The target is a bacterial DUF3788 domain-containing protein.

Target sequence: MAEIMALSYFDDEGKKPSDNDLAEALGKTKPFWDEIIKHIAGHNEPITEEWHFGGKNWGWTMRVVRKKRRILYLTPCDGCYTTGIILGGRAMEVVRQTDFPPEIVEIINSSKKYAEGTAIRLEIRTKENLEATKKLADIKIAN

Starting nanobody, numbered sequentially along the chain rather than by an antibody scheme: DVQLVESGGGLVQPGGSLRLSCAASESKFSRRNMAWYRQGPGEQRELVAVITRSGITNYADSVKGRFTISRDNAKNMVYLLMSNLRPEDTAVYYCNRYLGEPWGQGTQVTVSS

The two are predicted to dock like this:
């Protein structure tokens, strides 16, 4: 859980980020944020955007929830965002058999394992980062 | 768009202190979470300290209790006060917004007896 969190751009408990706030913070990466949400919802199932304030030290994060499962943890940052995902043993077996770019493989292999699963965190700055995130989300959904 | 100039590095003996400065020349400085990073010889760049736009601070475990990050929004400055320096603190230190790019030249800190 803790290893998938990054410091949020939004640190005011009284002010949940609006879409305009997100666009300003994420800049060029805002379309990638919108696209991952669409991707998860595009399996003909509604998702819930669950905003959570993690205290002054962490700020606002958003959980993408599908069928009452938390699929991704999204943290808006300054000019990028991060995505966290927790994968159980079955999902990780599928990950090991899936093609990813070398730098993404390195991040996955160095990710910390906890009782609840392997916690992977990616910084989303490029389309390649987004596509890797889509693959991980699909694997989580299926397993 | 982002112009950040680090200064204040130098050669210091173990146990010594240094104060690094970061001058920013941008209109949105007060809205940004700011950070110090460092990169030692042959190492990857690592986060050292963060100060949020509201003044909340966080530190890497390796420097907690020895380093203090601060900011002055009126002057568009970020500081890193480093105390009780150790040889393993030797690195080029960079200032940037949290998770920001690109990187400046940095300022060299060398801790050697």
């Amino acid at each position: 859980m803790a290893e998938i969190m990054a410091l949020s751009y939004f640190d005011d408990e009284g002010k949940k980020p609006s879409d305009n706030d997100l666009a300003e913070a994420l800049g060029k990466t805002k379309p990638f944020w919108d696209e991952i949400i669409k991707h998860i919802a595009g399996h003909n199932e509604p998702i819930t955007e669950e905003w959570h304030f993690g205290g002054k030290n962490w700020g606002w994060t958003m959980r993408v929830v599908r069928k009452k499962r938390r699929i991704l943890y999204l943290t808006p940052c300054d000019g990028c965002y991060t995505t966290g995902i927790i994968l159980g043993g079955r999902a990780m077996e599928v990950v090991r058999q899936t093609d990813f770019p070398p730098e993404i493989v390195e991040i996955i292999n160095s990710s910390k394992k906890y009782a609840e699963g392997t916690a992977i965190r990616l910084e989303i700055r490029t389309k390649e980062n987004l596509e890797a995130t889509k693959k991980l989300a699909d694997i989580k959904i299926a397993n | 768009d982002v112009q950040l100039v680090e200064s204040g590095g130098g050669l210091v003996q173990p146990g010594g202190s240094l104060r690094l400065s970061c001058a920013a020349s941008e209109s949105k400085f007060s809205r940004r979470n700011m950070a110090w990073y460092r990169q030692g010889p042959g190492e990857q760049r690592e986060l050292v300290a963060v100060i949020t736009r509201s003044g909340i601070t966080n530190y890497a475990d390796s420097v907690k209790g020895r380093f203090t990050i601060s900011r002055d929004n009126a002057k568009n400055m970020v500081y890193l006060l480093m105390s009780n320096l150790r040889p393993e603190d030797t690195a080029v230190y960079y200032c940037n917004r949290y998770l920001g790019e690109p990187w400046g030249q940095g300022t060299q800190v060398t801790v050697s007896s």

All structures and outcomes here are predictions from a structural model, plausible but unverified by experiment.

We begin with Ile56 to Tyr in the binder's CDR2, where the isoleucine rests against the target's Lys56. The computed result is tighter binding, so this variant becomes the parent sequence, the best design so far and the base for further mutations. The tyrosine touches the same lysine, and its flat ring probably offers a broader surface to that long side chain.

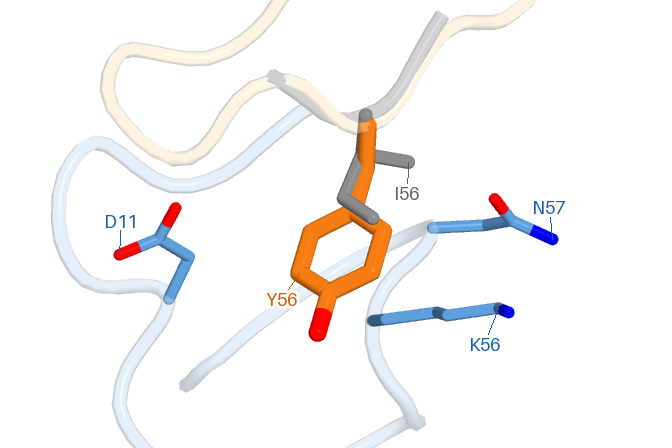
Ile56 to Tyr near the target's Asp11, Lys56 and Asn57, with the old side chain in gray, the new one in orange and target residues in blue. In every panel, a dashed line is a polar contact in that particular model; a bond that most other predictions lack is treated as absent in the text.

The next step is Leu99 to Tyr in CDR3. The leucine lies against the target's Cys77 and Cys80, and its backbone hydrogen bonds to Arg125. Binding is expected to decrease relative to the parent sequence, so leucine stays. Tyrosine keeps these contacts and also reaches the target's Ala6, Thr82 and Glu123. Touching more residues does not guarantee a better fit, and the ring may suit this spot less well than leucine's shape.

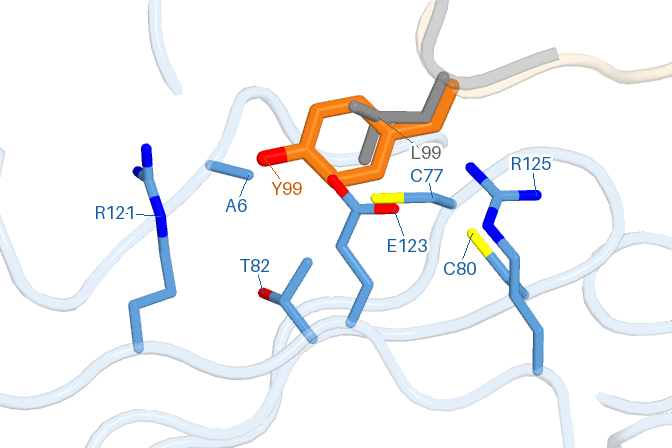
Leu99 to Tyr among the target's Ala6, Cys77, Cys80, Thr82, Glu123 and Arg125.

Now take Thr52 to Ile in CDR2, where the threonine touches the target's Leu7. The predicted interaction suffers badly, and the mutation is dropped. The model cannot place this variant on the target with confidence, so there are no contacts to interpret. The position may need a small side chain, or threonine's hydroxyl.

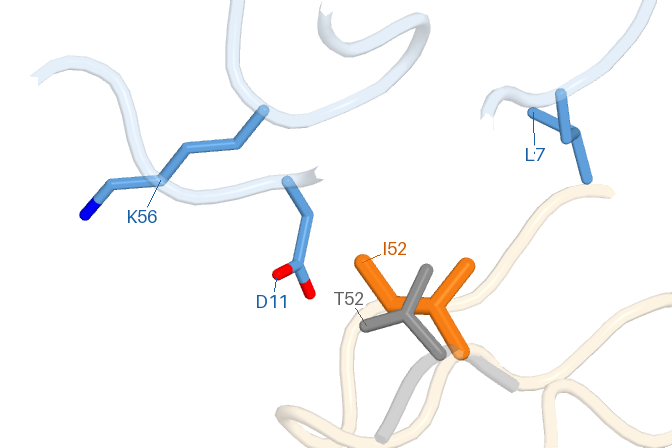
Thr52 to Ile, with the target's Leu7, Asp11 and Lys56.

Glu101 to Arg reverses a charge in CDR3, where the glutamate lies against the target's Arg125 and forms a salt bridge with it. The modelled strength of binding grows, and Arg101 joins the parent sequence. The arginine still touches Arg125, despite their like charges, and now forms a salt bridge with the target's Glu123. Elsewhere, the binder's Gln44 gains a hydrogen bond to the target's Glu106. The new salt bridge probably helps, and arginines can stack their flat ends when an acid nearby offsets the repulsion.

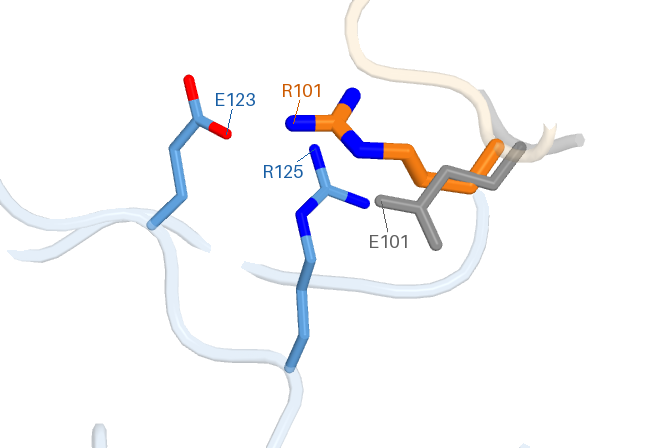
Glu101 to Arg beside the target's Glu123 and Arg125.

Arg101 to Pro then replaces the side chain that pairs with the target's Glu123 and leans on Arg125. With proline introduced, the predicted affinity falls, and Arg101 is kept. Proline still touches Arg125 but cannot make the salt bridge, which is the likely cost. The binder's Arg97 also ends up near the like charge of Arg125.

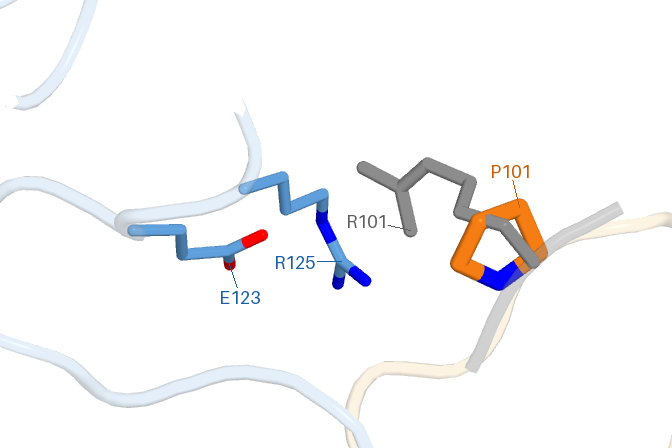
Arg101 to Pro beside the target's Glu123 and Arg125.

In CDR2, Ser54 to Asp changes a residue that hydrogen bonds to the target's Asp11. Once this mutation is made, the modelled interaction is undermined, so serine remains. Two carboxylates now sit close together and probably repel. The binder's Asn33 also loses a hydrogen bond to the backbone of the target's Ser8.

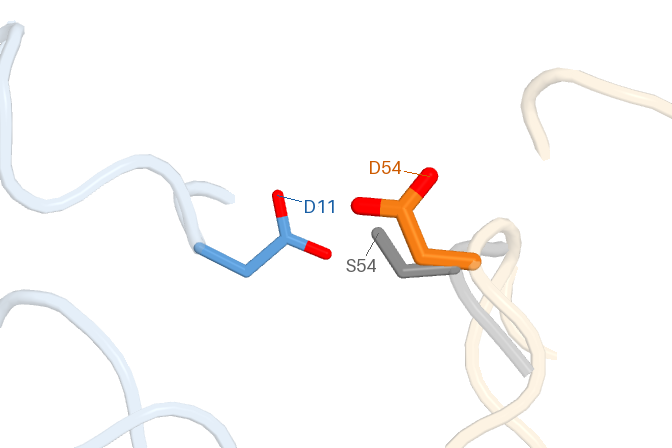
Ser54 to Asp beside the target's Asp11.

The following step is Asn33 to His in CDR1. In the parent sequence, the asparagine touches the target's Leu7 and makes that bond to the Ser8 backbone. The calculation gives tighter binding, and His33 is carried forward alongside Tyr56 and Arg101. Histidine keeps both interactions and also contacts the target's Asp11. Its ring seems to fill more space while preserving the hydrogen bond.

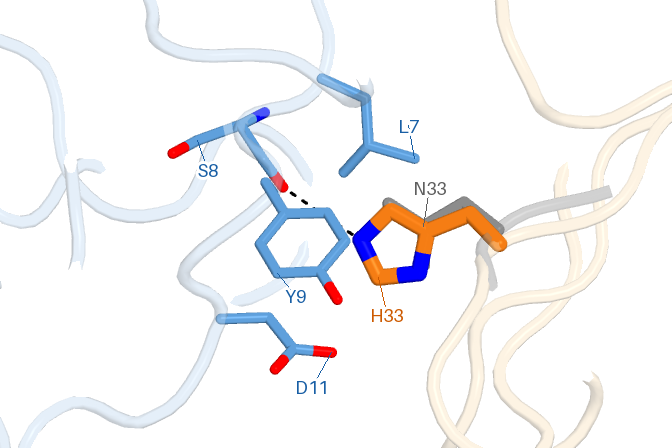
Asn33 to His, with the target's Leu7, Ser8, Tyr9 and Asp11.

Consider Tyr98 to Trp in CDR3. The tyrosine sits against the target's Ala6 and Leu7 and hydrogen bonds to the Leu7 backbone. Binding is expected to drop far below that of the parent sequence, which keeps its tyrosine. Tryptophan retains the Leu7 interactions but loses touch with Ala6. The larger ring system may fit awkwardly, though the contacts alone do not explain so large an effect.

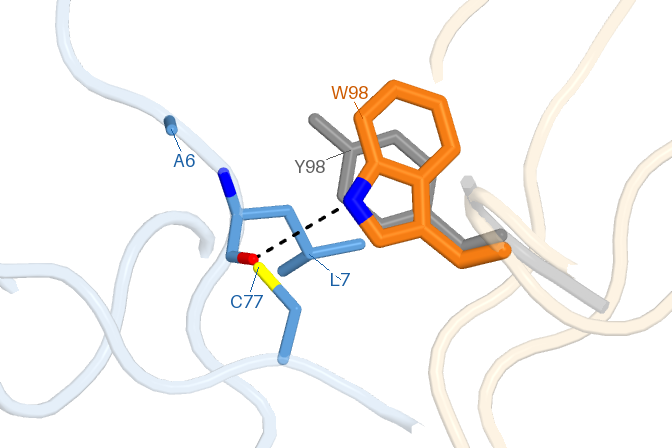
Tyr98 to Trp near the target's Ala6, Leu7 and Cys77.

Arg101 to Pro returns, now with His33 present and the arginine still engaging the target's Glu123 and Arg125. The predicted interaction suffers severely, and proline is again discarded. As before, the salt bridge disappears, the Arg125 contact survives and the binder's Arg97 comes close to Arg125. These changes do not tell us why the penalty is larger this time.

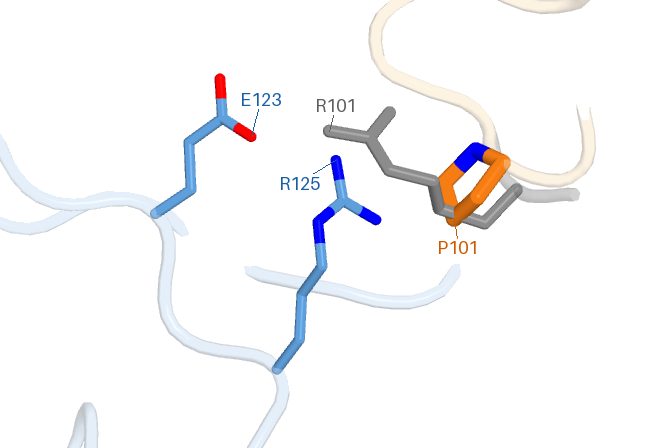
Arg101 to Pro in the His33 background, with the target's Glu123 and Arg125.

Arg101 to Tyr puts an aromatic ring in place of the same link to the target's Glu123 and Arg125. The computed strength of binding shrinks, leaving the parent sequence unchanged. Tyrosine lies against Arg125 with no charge repulsion, but that apparently does not repay the lost salt bridge.

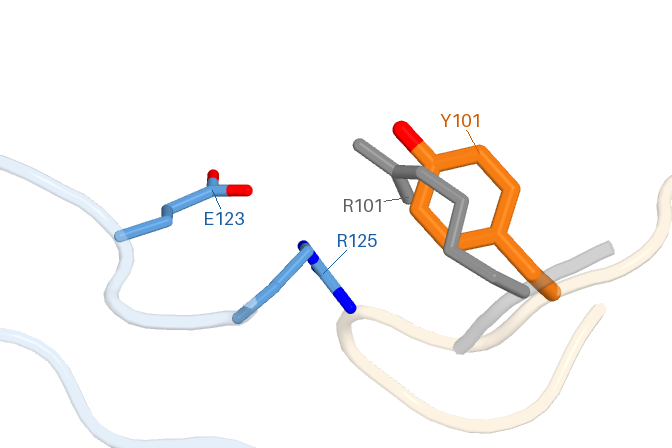
Arg101 to Tyr beside the target's Glu123 and Arg125.

Arg101 to His exchanges the partner of the target's Glu123 and Arg125 for a shorter, polar ring. The predicted affinity falls, and arginine stays. Histidine touches Arg125 and even hydrogen bonds to it, but makes no contact with Glu123. This suggests that engaging the glutamate matters more than accommodating Arg125.

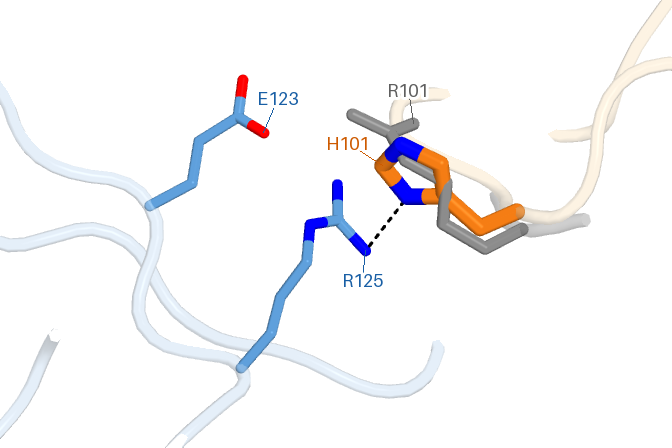
Arg101 to His beside the target's Glu123 and Arg125.

Also in CDR3, Arg97 to Glu reverses the charge of a residue that lies against the target's Asp78 and forms a salt bridge with it. The modelled interaction is heavily undermined, and the mutation is rejected. Glutamate still touches Asp78, so an attraction has presumably turned into a repulsion. The neighboring binder residue, Tyr98, also loses contact with the target's Ala6.

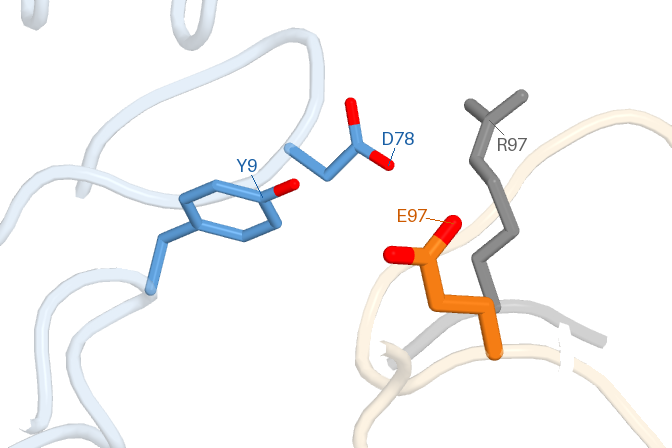
Arg97 to Glu, with the target's Tyr9 and Asp78.

Arg101 to Lys keeps the positive charge at the position that meets the target's Glu123 and Arg125. Weaker binding is computed, so Arg101 remains. Lysine touches Arg125 and sits near its like charge, yet forms no salt bridge with Glu123. Charge alone appears insufficient, and arginine's longer reach and broad guanidinium group probably make the pairing possible.

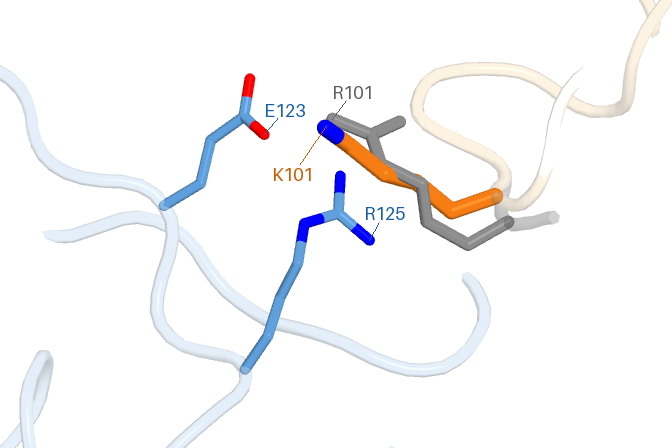
Arg101 to Lys beside the target's Glu123 and Arg125.

Leu99 to Ile swaps isomers at the residue that touches the target's Cys77 and Cys80 and bonds through its backbone to Arg125. Binding is expected to decrease relative to the parent sequence, and leucine is retained. Isoleucine preserves all of these contacts and adds one with Glu123, so no lost contact explains the result. Its branch nearer the backbone may simply fit less comfortably.

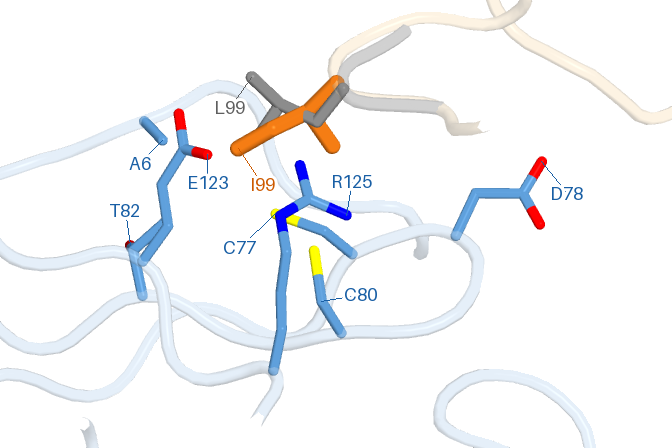
Leu99 to Ile near the target's Cys77, Cys80, Glu123 and Arg125.

Leu99 to Arg places a charge where leucine meets the target's Cys77, Cys80 and Arg125. The predicted interaction suffers, and the parent sequence stands. Arginine keeps Cys77 and the backbone bond, reaches Thr82 and forms a salt bridge with Glu123, but leaves Cys80. Elsewhere, the binder's Leu47 meets the target's Ile4, and its Tyr98 bonds to the target's Met5 backbone. Since tyrosine, isoleucine and arginine all add contacts without benefit, leucine's particular fit against the cysteines is probably what counts.

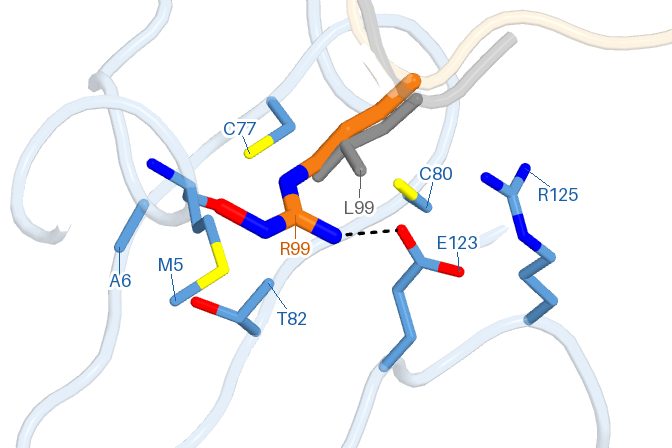
Leu99 to Arg near the target's Met5, Cys77, Cys80, Thr82, Glu123 and Arg125.

Arg97 to His alters the residue paired with the target's Asp78. The modelled strength of binding shrinks, so Arg97 is kept. Histidine, mostly uncharged at neutral pH, touches Asp78 without a salt bridge. Its penalty is milder than glutamate's, consistent with losing an attraction without adding a repulsion.

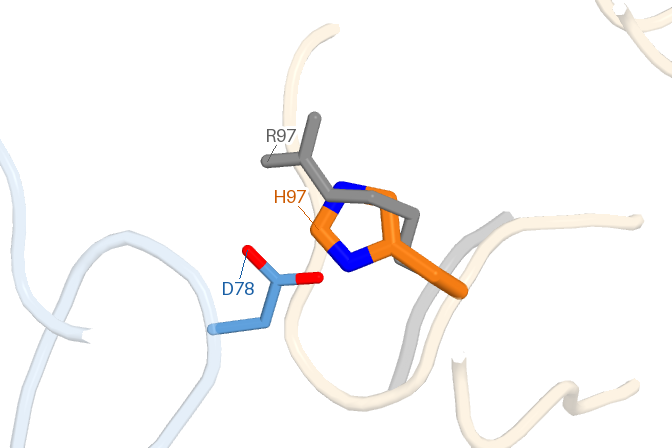
Arg97 to His beside the target's Asp78.

In CDR1, Arg32 to Tyr changes another residue that touches the target's Asp78 and forms a salt bridge with it. With tyrosine introduced, the predicted affinity falls, and the mutation is not adopted. The ring stays against Asp78, and the binder's Tyr56 gains a contact with the target's Asn57. Neither seems to make up for the missing charge pair.

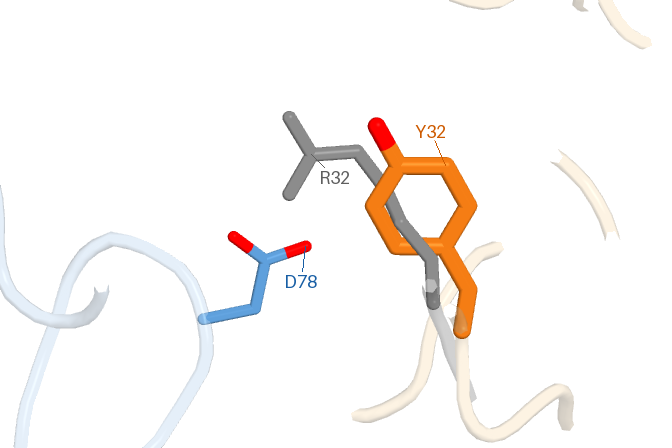
Arg32 to Tyr beside the target's Asp78.

The best design overall carries Asn33 to His, Ile56 to Tyr and Glu101 to Arg. It is predicted to bind far better than the starting nanobody, with moderate confidence in the modelled interface.

Final sequence: DVQLVESGGGLVQPGGSLRLSCAASESKFSRRHMAWYRQGPGEQRELVAVITRSGYTNYADSVKGRFTISRDNAKNMVYLLMSNLRPEDTAVYYCNRYLGRPWGQGTQVTVSS

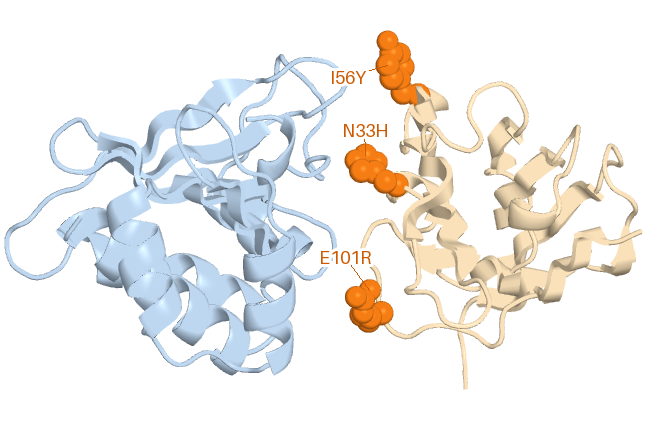
The whole final complex, with the target in pale blue, the binder in pale orange and the side chains that differ from the start as orange spheres.

What does this target want from a binder? Along its loop from Ala6 to Asp11, the predictions favor close packing combined with backbone hydrogen bonds. The binder's His33, Thr52 and Tyr98 gather around Leu7, with His33 bonding to the Ser8 backbone and Tyr98 to that of Leu7. The binder's Arg31 and Arg53, which were not varied, hydrogen bond to the target's Tyr9, and Arg53 also pairs with Asp11.

The target's acidic residues favor arginine partners, with binder positions 32 and 97 facing Asp78 and position 101 facing Glu123, even at the price of a like charge near Arg125. Leucine is the preferred side chain at binder position 99, against the target's Cys77 and Cys80. Tyrosine is preferred to isoleucine at position 56, where in the final model it both touches and hydrogen bonds to the target's Lys56.

The predictions argue against acidic side chains at binder positions 54 and 97, which face target aspartates, and against giving up the arginine salt bridges, even for lysine at position 101. They also strongly disfavor enlarging Thr52 to isoleucine or Tyr98 to tryptophan, both beside the target's Leu7.